Target, a regulatory phage Cox family protein from Shewanella: MSPFAYQIASPYVSYEEFARVSGIPLNTIRAMAKEGRLPTRPKNRPKDKPLINMLALANEAAANATPN

Starting design, a minibinder of 79 residues: SEEYKGLSLEELIEKAIEKIERILREAPDDPDNAALRPLLELLQRAAEEGGGFSAETVLQILDIADKLDAKHRAARAAQ

A model of the two together, with the target as the first chain:
Amino acid sequence: MSPFAYQIASPYVSYEEFARVSGIPLNTIRAMAKEGRLPTRPKNRPKDKPLINMLALANEAAANATPN
Amino acid sequence: SEEYKGLSLEELIEKAIEKIERILREAPDDPDNAALRPLLELLQRAAEEGGGFSAETVLQILDIADKLDAKHRAARAAQ
């Protein structure tokens, strides 16, 4: 049995974690979210912290990638 | 892609890790690659701890990586 069957990794990361690993300033990430430019997870509760769908974000970048 | 046909989930994860690491090494500051860093960390954890991704999801990540790699290669050819 593959060990992958027992744990589900989440493609969702907080704004702070995305800033940490990407190097993008946190304020820039918040501005992108306010403009509706980040694919965020639907909230289960109104006070849940916003999470970014990294797979959706990467797919958007790939779909818009064009050579010059 | 025929490249991924017949590969196990573990093999697909390892291949995705290899491709993303190369893309980040070759174009570390490209904003189009920003989501690849947290995805790489998630894939590495999946390879070490088990769980996380279906084969369908890993194939989607591989398709994304292939498209970004093609973009970066085209940009370098235009130098």

The site on the target was largely nonpolar. One helical stretch supplied F18 and V21, flanked by the charged E17 and R20. Another supplied M54, L55, L57 and N59, along with the small side chains of A58, A61 and A62. A loop carrying A9, S10, P11 and V13 lay alongside. The binder met this surface mainly with its second and third helices.

All structures and binding outcomes described here were computed, and none was measured. Each variant was compared with the template, meaning the best design up to that point, which at first was the starting design.

The first variant carried A35->V in the binder's second helix, where the alanine rested against M54, L57 and A58 of the target. Predicted affinity decreased, and the change was dropped. The valine variant could not be placed reliably on the target. A methyl group may already have filled the available space, leaving little room for a branched side chain.

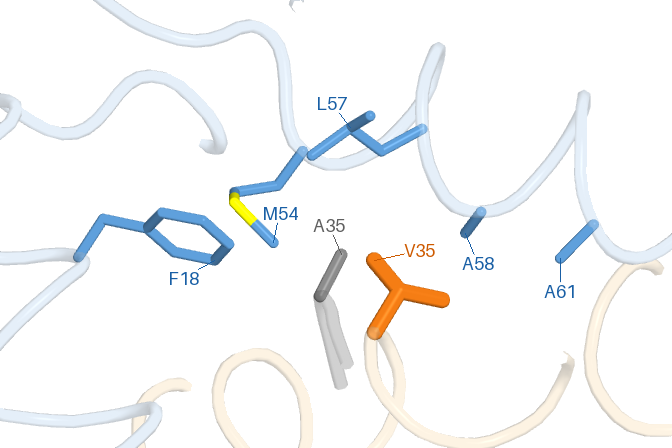
The A35->V change near target F18, M54, L57, A58 and A61, with the old side chain in gray, the new one in orange and target residues in blue. The close-ups each come from a single predicted structure, whose polar contacts are dashed; the text counts only contacts that most of the models share.

One turn along the same helix, P38->V replaced a proline that touched the target's F18, V21 and M54. This variant was predicted to bind more tightly and became the template. Valine kept those contacts and also reached target V13. Its branched hydrocarbon probably filled this nonpolar hollow more fully, and it restored the backbone NH that proline lacks, which may have steadied the helix.

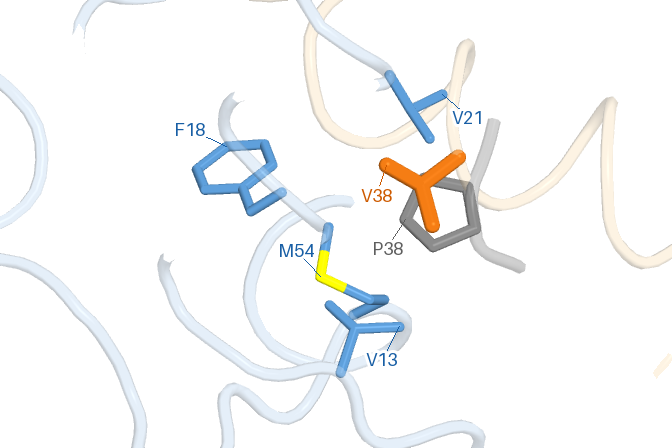
The P38->V change among target V13, F18, V21 and M54.

In the third helix, L68->I altered a leucine lying against target A62. The score was essentially unchanged, so leucine stayed. Isoleucine touched the same alanine, and elsewhere binder D32 gained contact with target A61. This flat part of the target apparently made little distinction between the two isomers.

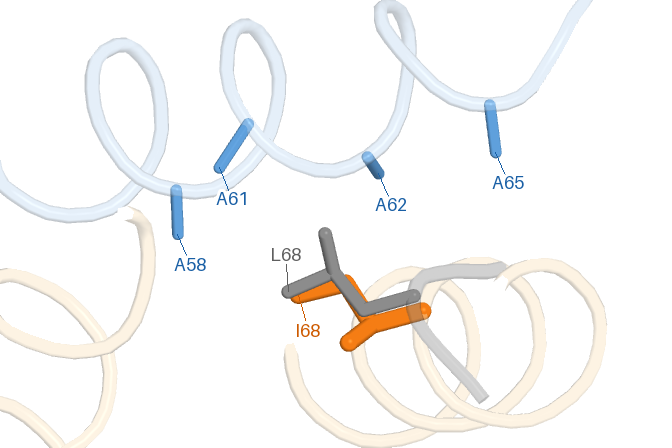
The L68->I change beside target A58, A61, A62 and A65.

Also in the third helix, I61->V shortened a side chain that only grazed target L55. Predicted affinity held level, and the template was retained. Valine brushed L55 just as lightly, suggesting that the missing carbon had contributed little.

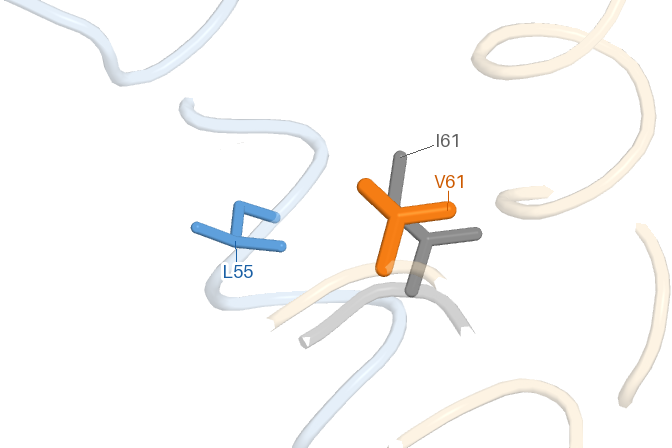
The I61->V change near target L55.

The change L42->A trimmed a second-helix leucine that leaned on P11 in the target's loop. The variant was inferior by the score and was set aside. Alanine made only glancing contact with target A9 and S10, and a new contact between binder D32 and target A61 did not compensate. The position seemed to need a side chain long enough to cover the proline ring.

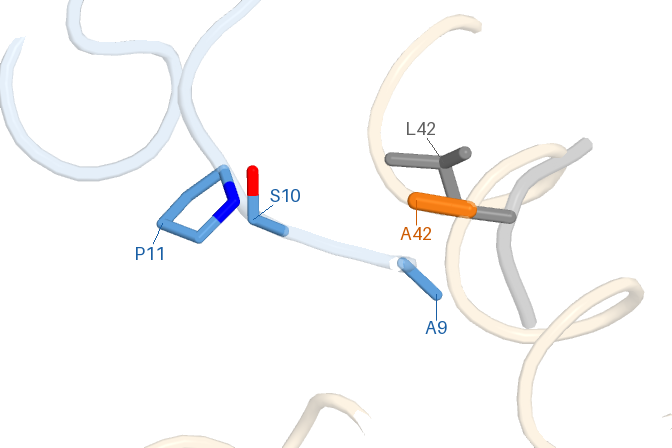
The L42->A change facing target A9, S10 and P11.

With L39->Y, an aromatic ring replaced the second-helix leucine that sat against target M54. Predicted affinity decreased sharply, and leucine was kept. No dependable model of the complex emerged. The rigid ring and its hydroxyl were plausibly a poor match for a closely fitted nonpolar space.

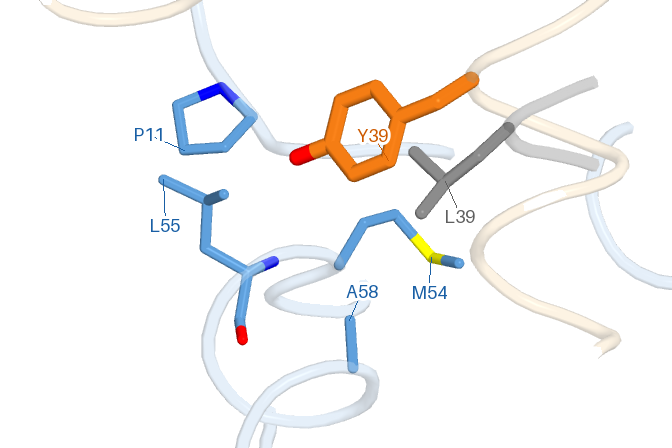
The L39->Y change near target P11, M54, L55 and A58.

The same leucine, still in contact with target M54, lost its side chain altogether in L39->G. This variant was predicted to bind far more weakly and was discarded, its placement on the target again uncertain. Glycine would leave a cavity and loosen the helix. Taken with the tyrosine result, this suggested that the position required a nonpolar group of about leucine's size and shape.

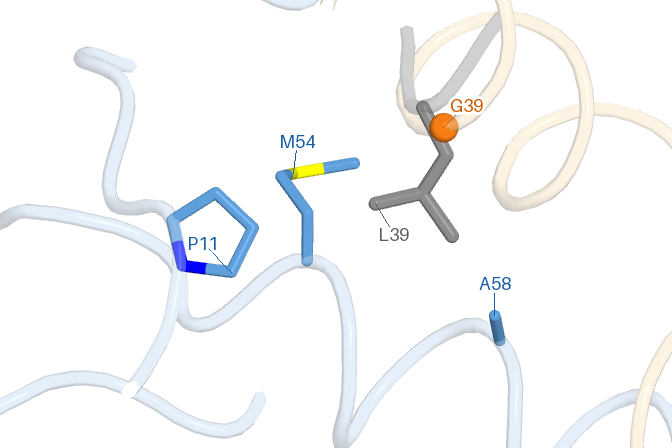
The L39->G change, with the variant laid onto the earlier design's pose, near target P11, M54 and A58.

Near the end of the third helix, A74->P replaced an alanine with no persistent target contact. The change was expected neither to help nor to hurt, and it was not adopted. Proline also stayed clear of the target, so any distortion it caused probably lay beyond the binding surface.

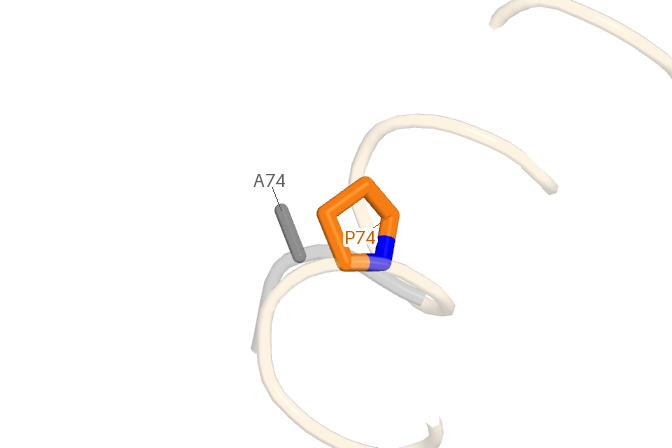
The A74->P change, with the old binder laid onto the new pose and no target residue close enough to draw.

The next variant combined R37->E and L39->M in the second helix with I61->Y in the third. The arginine had skimmed target V21 and S22, the leucine had rested on M54, and the isoleucine had grazed L55. The combination was far inferior by the score, and none of it was carried forward. It gave no trustworthy bound structure. Disturbing the sensitive position 39 was one possible cause, but the charge reversal or the bulky tyrosine could also have been responsible.

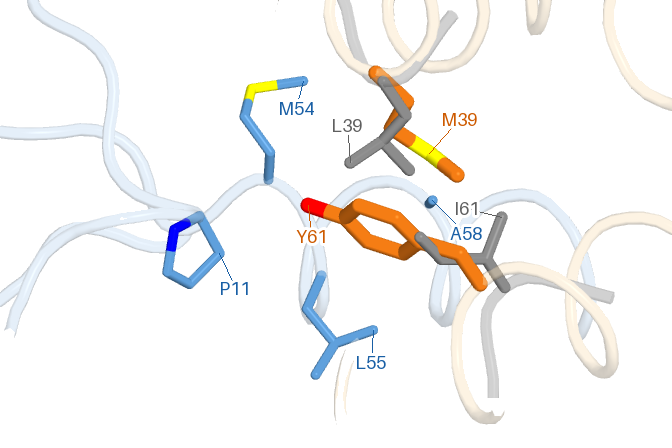
The L39->M and I61->Y changes near target P11, M54, L55 and A58.

The change E41->P fell within the second helix, at a glutamate that in this template only brushed target V21. It was expected to hurt binding severely and was rejected. Proline made no lasting target contact, and the neighboring binder residue L42 lost its hold on target P11. Because proline cannot donate a helical hydrogen bond, it probably bent a segment that had to present several side chains together.

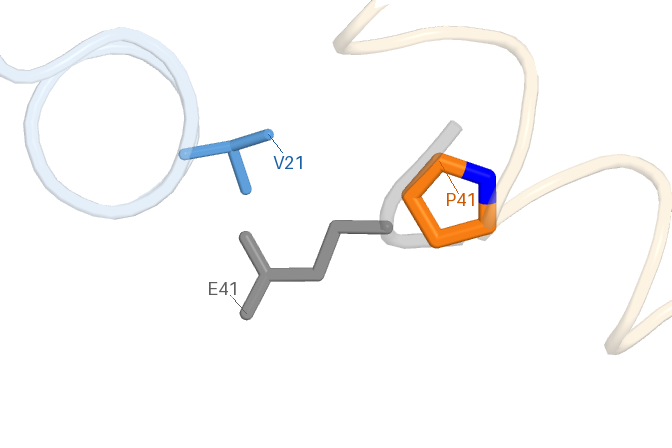
The E41->P change beside target V21.

Toward the start of that helix, A34->I enlarged an alanine that touched target F18. Predicted affinity increased, and this variant took over as the template, now carrying V38 and I34. Isoleucine lay against the same phenylalanine, presumably burying more of the ring than a methyl group could. There seemed to be room here that the adjacent position 35 lacked.

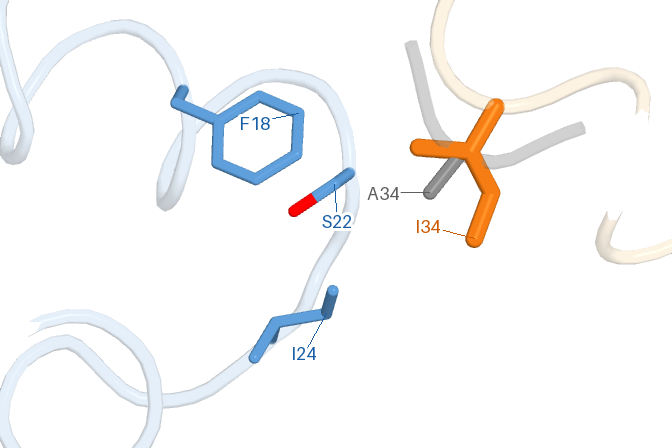
The A34->I change near target F18, S22 and I24.

Another variant brought together D30->S, E41->W and I64->V. The aspartate, in a binder loop, had no regular target contact. The glutamate in this template formed a salt bridge with target R20 but also lay near the like-charged E17, while the isoleucine, in the third helix, touched target L55, A58 and N59. The variant was superior by the score, and all three changes entered the template.

Serine remained away from the target, tryptophan lay across target E17 and V21, and valine kept A58 and N59 while giving up L55. Binder K71 gained hydrogen bonds to the backbone of target A61 and N64. Binder R45 lost both its salt bridge with target E17 and its unfavorable proximity to R20, and binder K67 left target A62. Trading mixed electrostatics for a broad packing surface may have helped, but no single change could be credited.

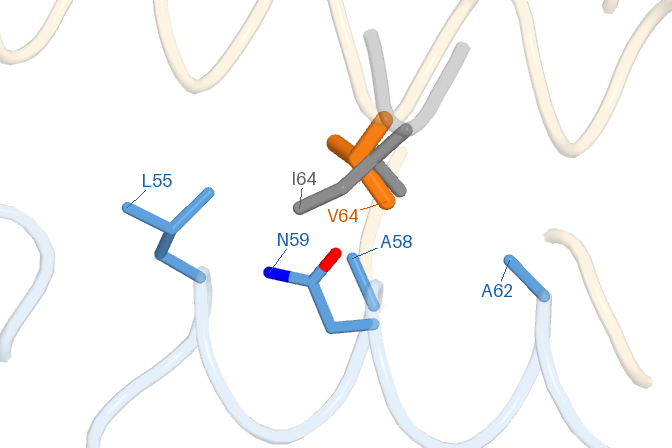
The I64->V change beside target L55, A58, N59 and A62.

The changes L42->E, R45->K and K71->E were then made together. The leucine had covered target P11 and V13, the arginine had no stable partner on the target, and the lysine had touched A62 while hydrogen bonding to the backbone of A61 and N64. The variant was predicted to bind more weakly, and the template stood.

Binder E42 hydrogen bonded to the backbone of target S10 and touched V13, but it left P11 and approached the negative E17. Binder K45 reached target A9 and formed a salt bridge with E17, while E71 shifted to target A65 and T66 without the lysine's hydrogen bonds. Elsewhere, binder F53 gained target A9 and binder L68 lost target A61. The new polar contacts apparently did not repay the losses, although the costs could not be separated.

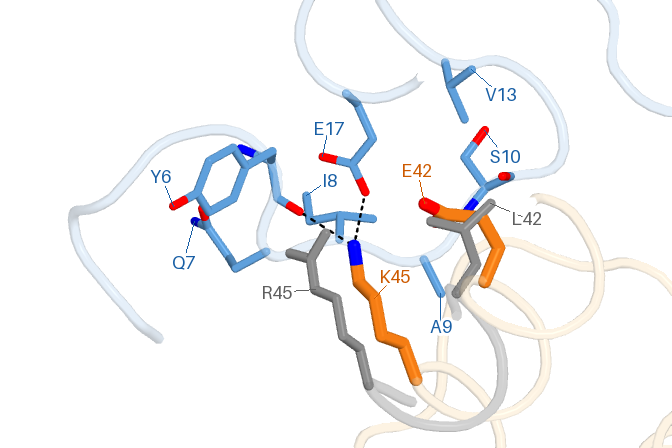
The L42->E and R45->K changes near target A9, S10, V13 and E17.

A further variant combined R45->F, F53->W and V64->I. The arginine had no consistent target contact, the loop phenylalanine rested on target P11, and the valine touched target A58 and N59. Predicted affinity decreased steeply, and the changes were abandoned. The bound arrangement could not be modelled with confidence. Since earlier templates had accommodated isoleucine at 64, the new aromatic groups were the likelier cause, though neither was tested alone.

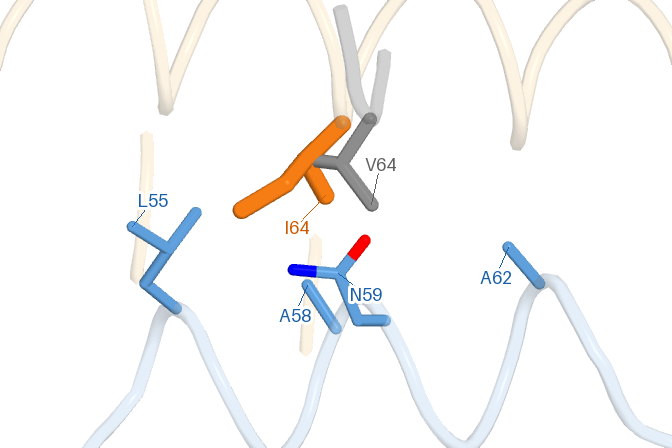
The V64->I change, with the variant laid onto the earlier design's pose, near target L55, A58, N59 and A62.

The single change L42->Q put an amide in place of the leucine covering target P11 and V13. The variant was about equal to the template by the score, and leucine remained. Glutamine kept the P11 contact, gave up V13 and hydrogen bonded to the backbone of target Y12. Unlike alanine or glutamate, it still covered the proline, and its hydrogen bond may have offset the lost packing.

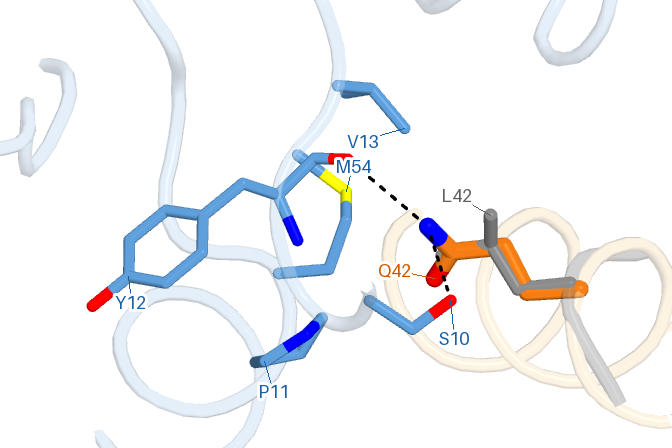
The L42->Q change beside target S10, P11, Y12, V13 and M54.

In the third helix, H72->R replaced a histidine that did not regularly touch the target. The change was expected to hurt binding and was not kept. Arginine made no steady contact either, but binder K71 exchanged its hydrogen bond to the backbone of target A61 for bonds to A62 and A63. Binder L68 lost target A61, and binder I34 lost target I24. The effect seemed indirect, and the contacts did not reveal its cause.

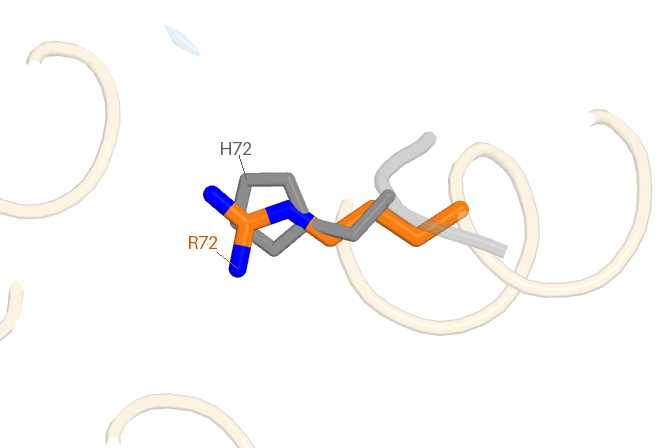
The H72->R change, with no target residue close enough to draw.

The best design overall carried D30->S, A34->I, P38->V, E41->W and I64->V. It was far superior to the starting design by the score, and its interface was predicted with confidence.

Final design: SEEYKGLSLEELIEKAIEKIERILREAPDSPDNIALRVLLWLLQRAAEEGGGFSAETVLQILDVADKLDAKHRAARAAQ

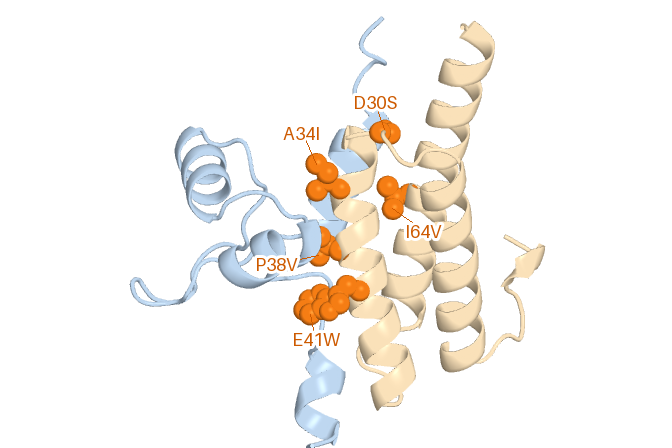
The whole final complex, with the target in pale blue, the binder in pale orange and the side chains that differ from the start as orange spheres.

On this target, the predictions favored an unbroken second helix with closely sized nonpolar side chains. They preferred isoleucine at binder position 34 against target F18 and I24, alanine at 35 against L57 and A58, valine at 38 among V13, F18, V21 and M54, and leucine at 39 against P11 and M54. Position 42 needed to reach target P11, which leucine or glutamine could do, and binder F53 and T57 also met that proline. Tryptophan at 41 and valine at 64 were favored as part of a group. Along the third helix, Q60 touched target L55, leucine or isoleucine served at 68 against A62, and K71 hydrogen bonded to the target's backbone.

The predictions disfavored valine at binder position 35, tyrosine or glycine at 39, proline at 41, alanine at 42 and arginine at 72. With less certainty, because they came in combinations, they also argued against acidic residues at 42 and 71 and added aromatic bulk at 45, 53 and 61.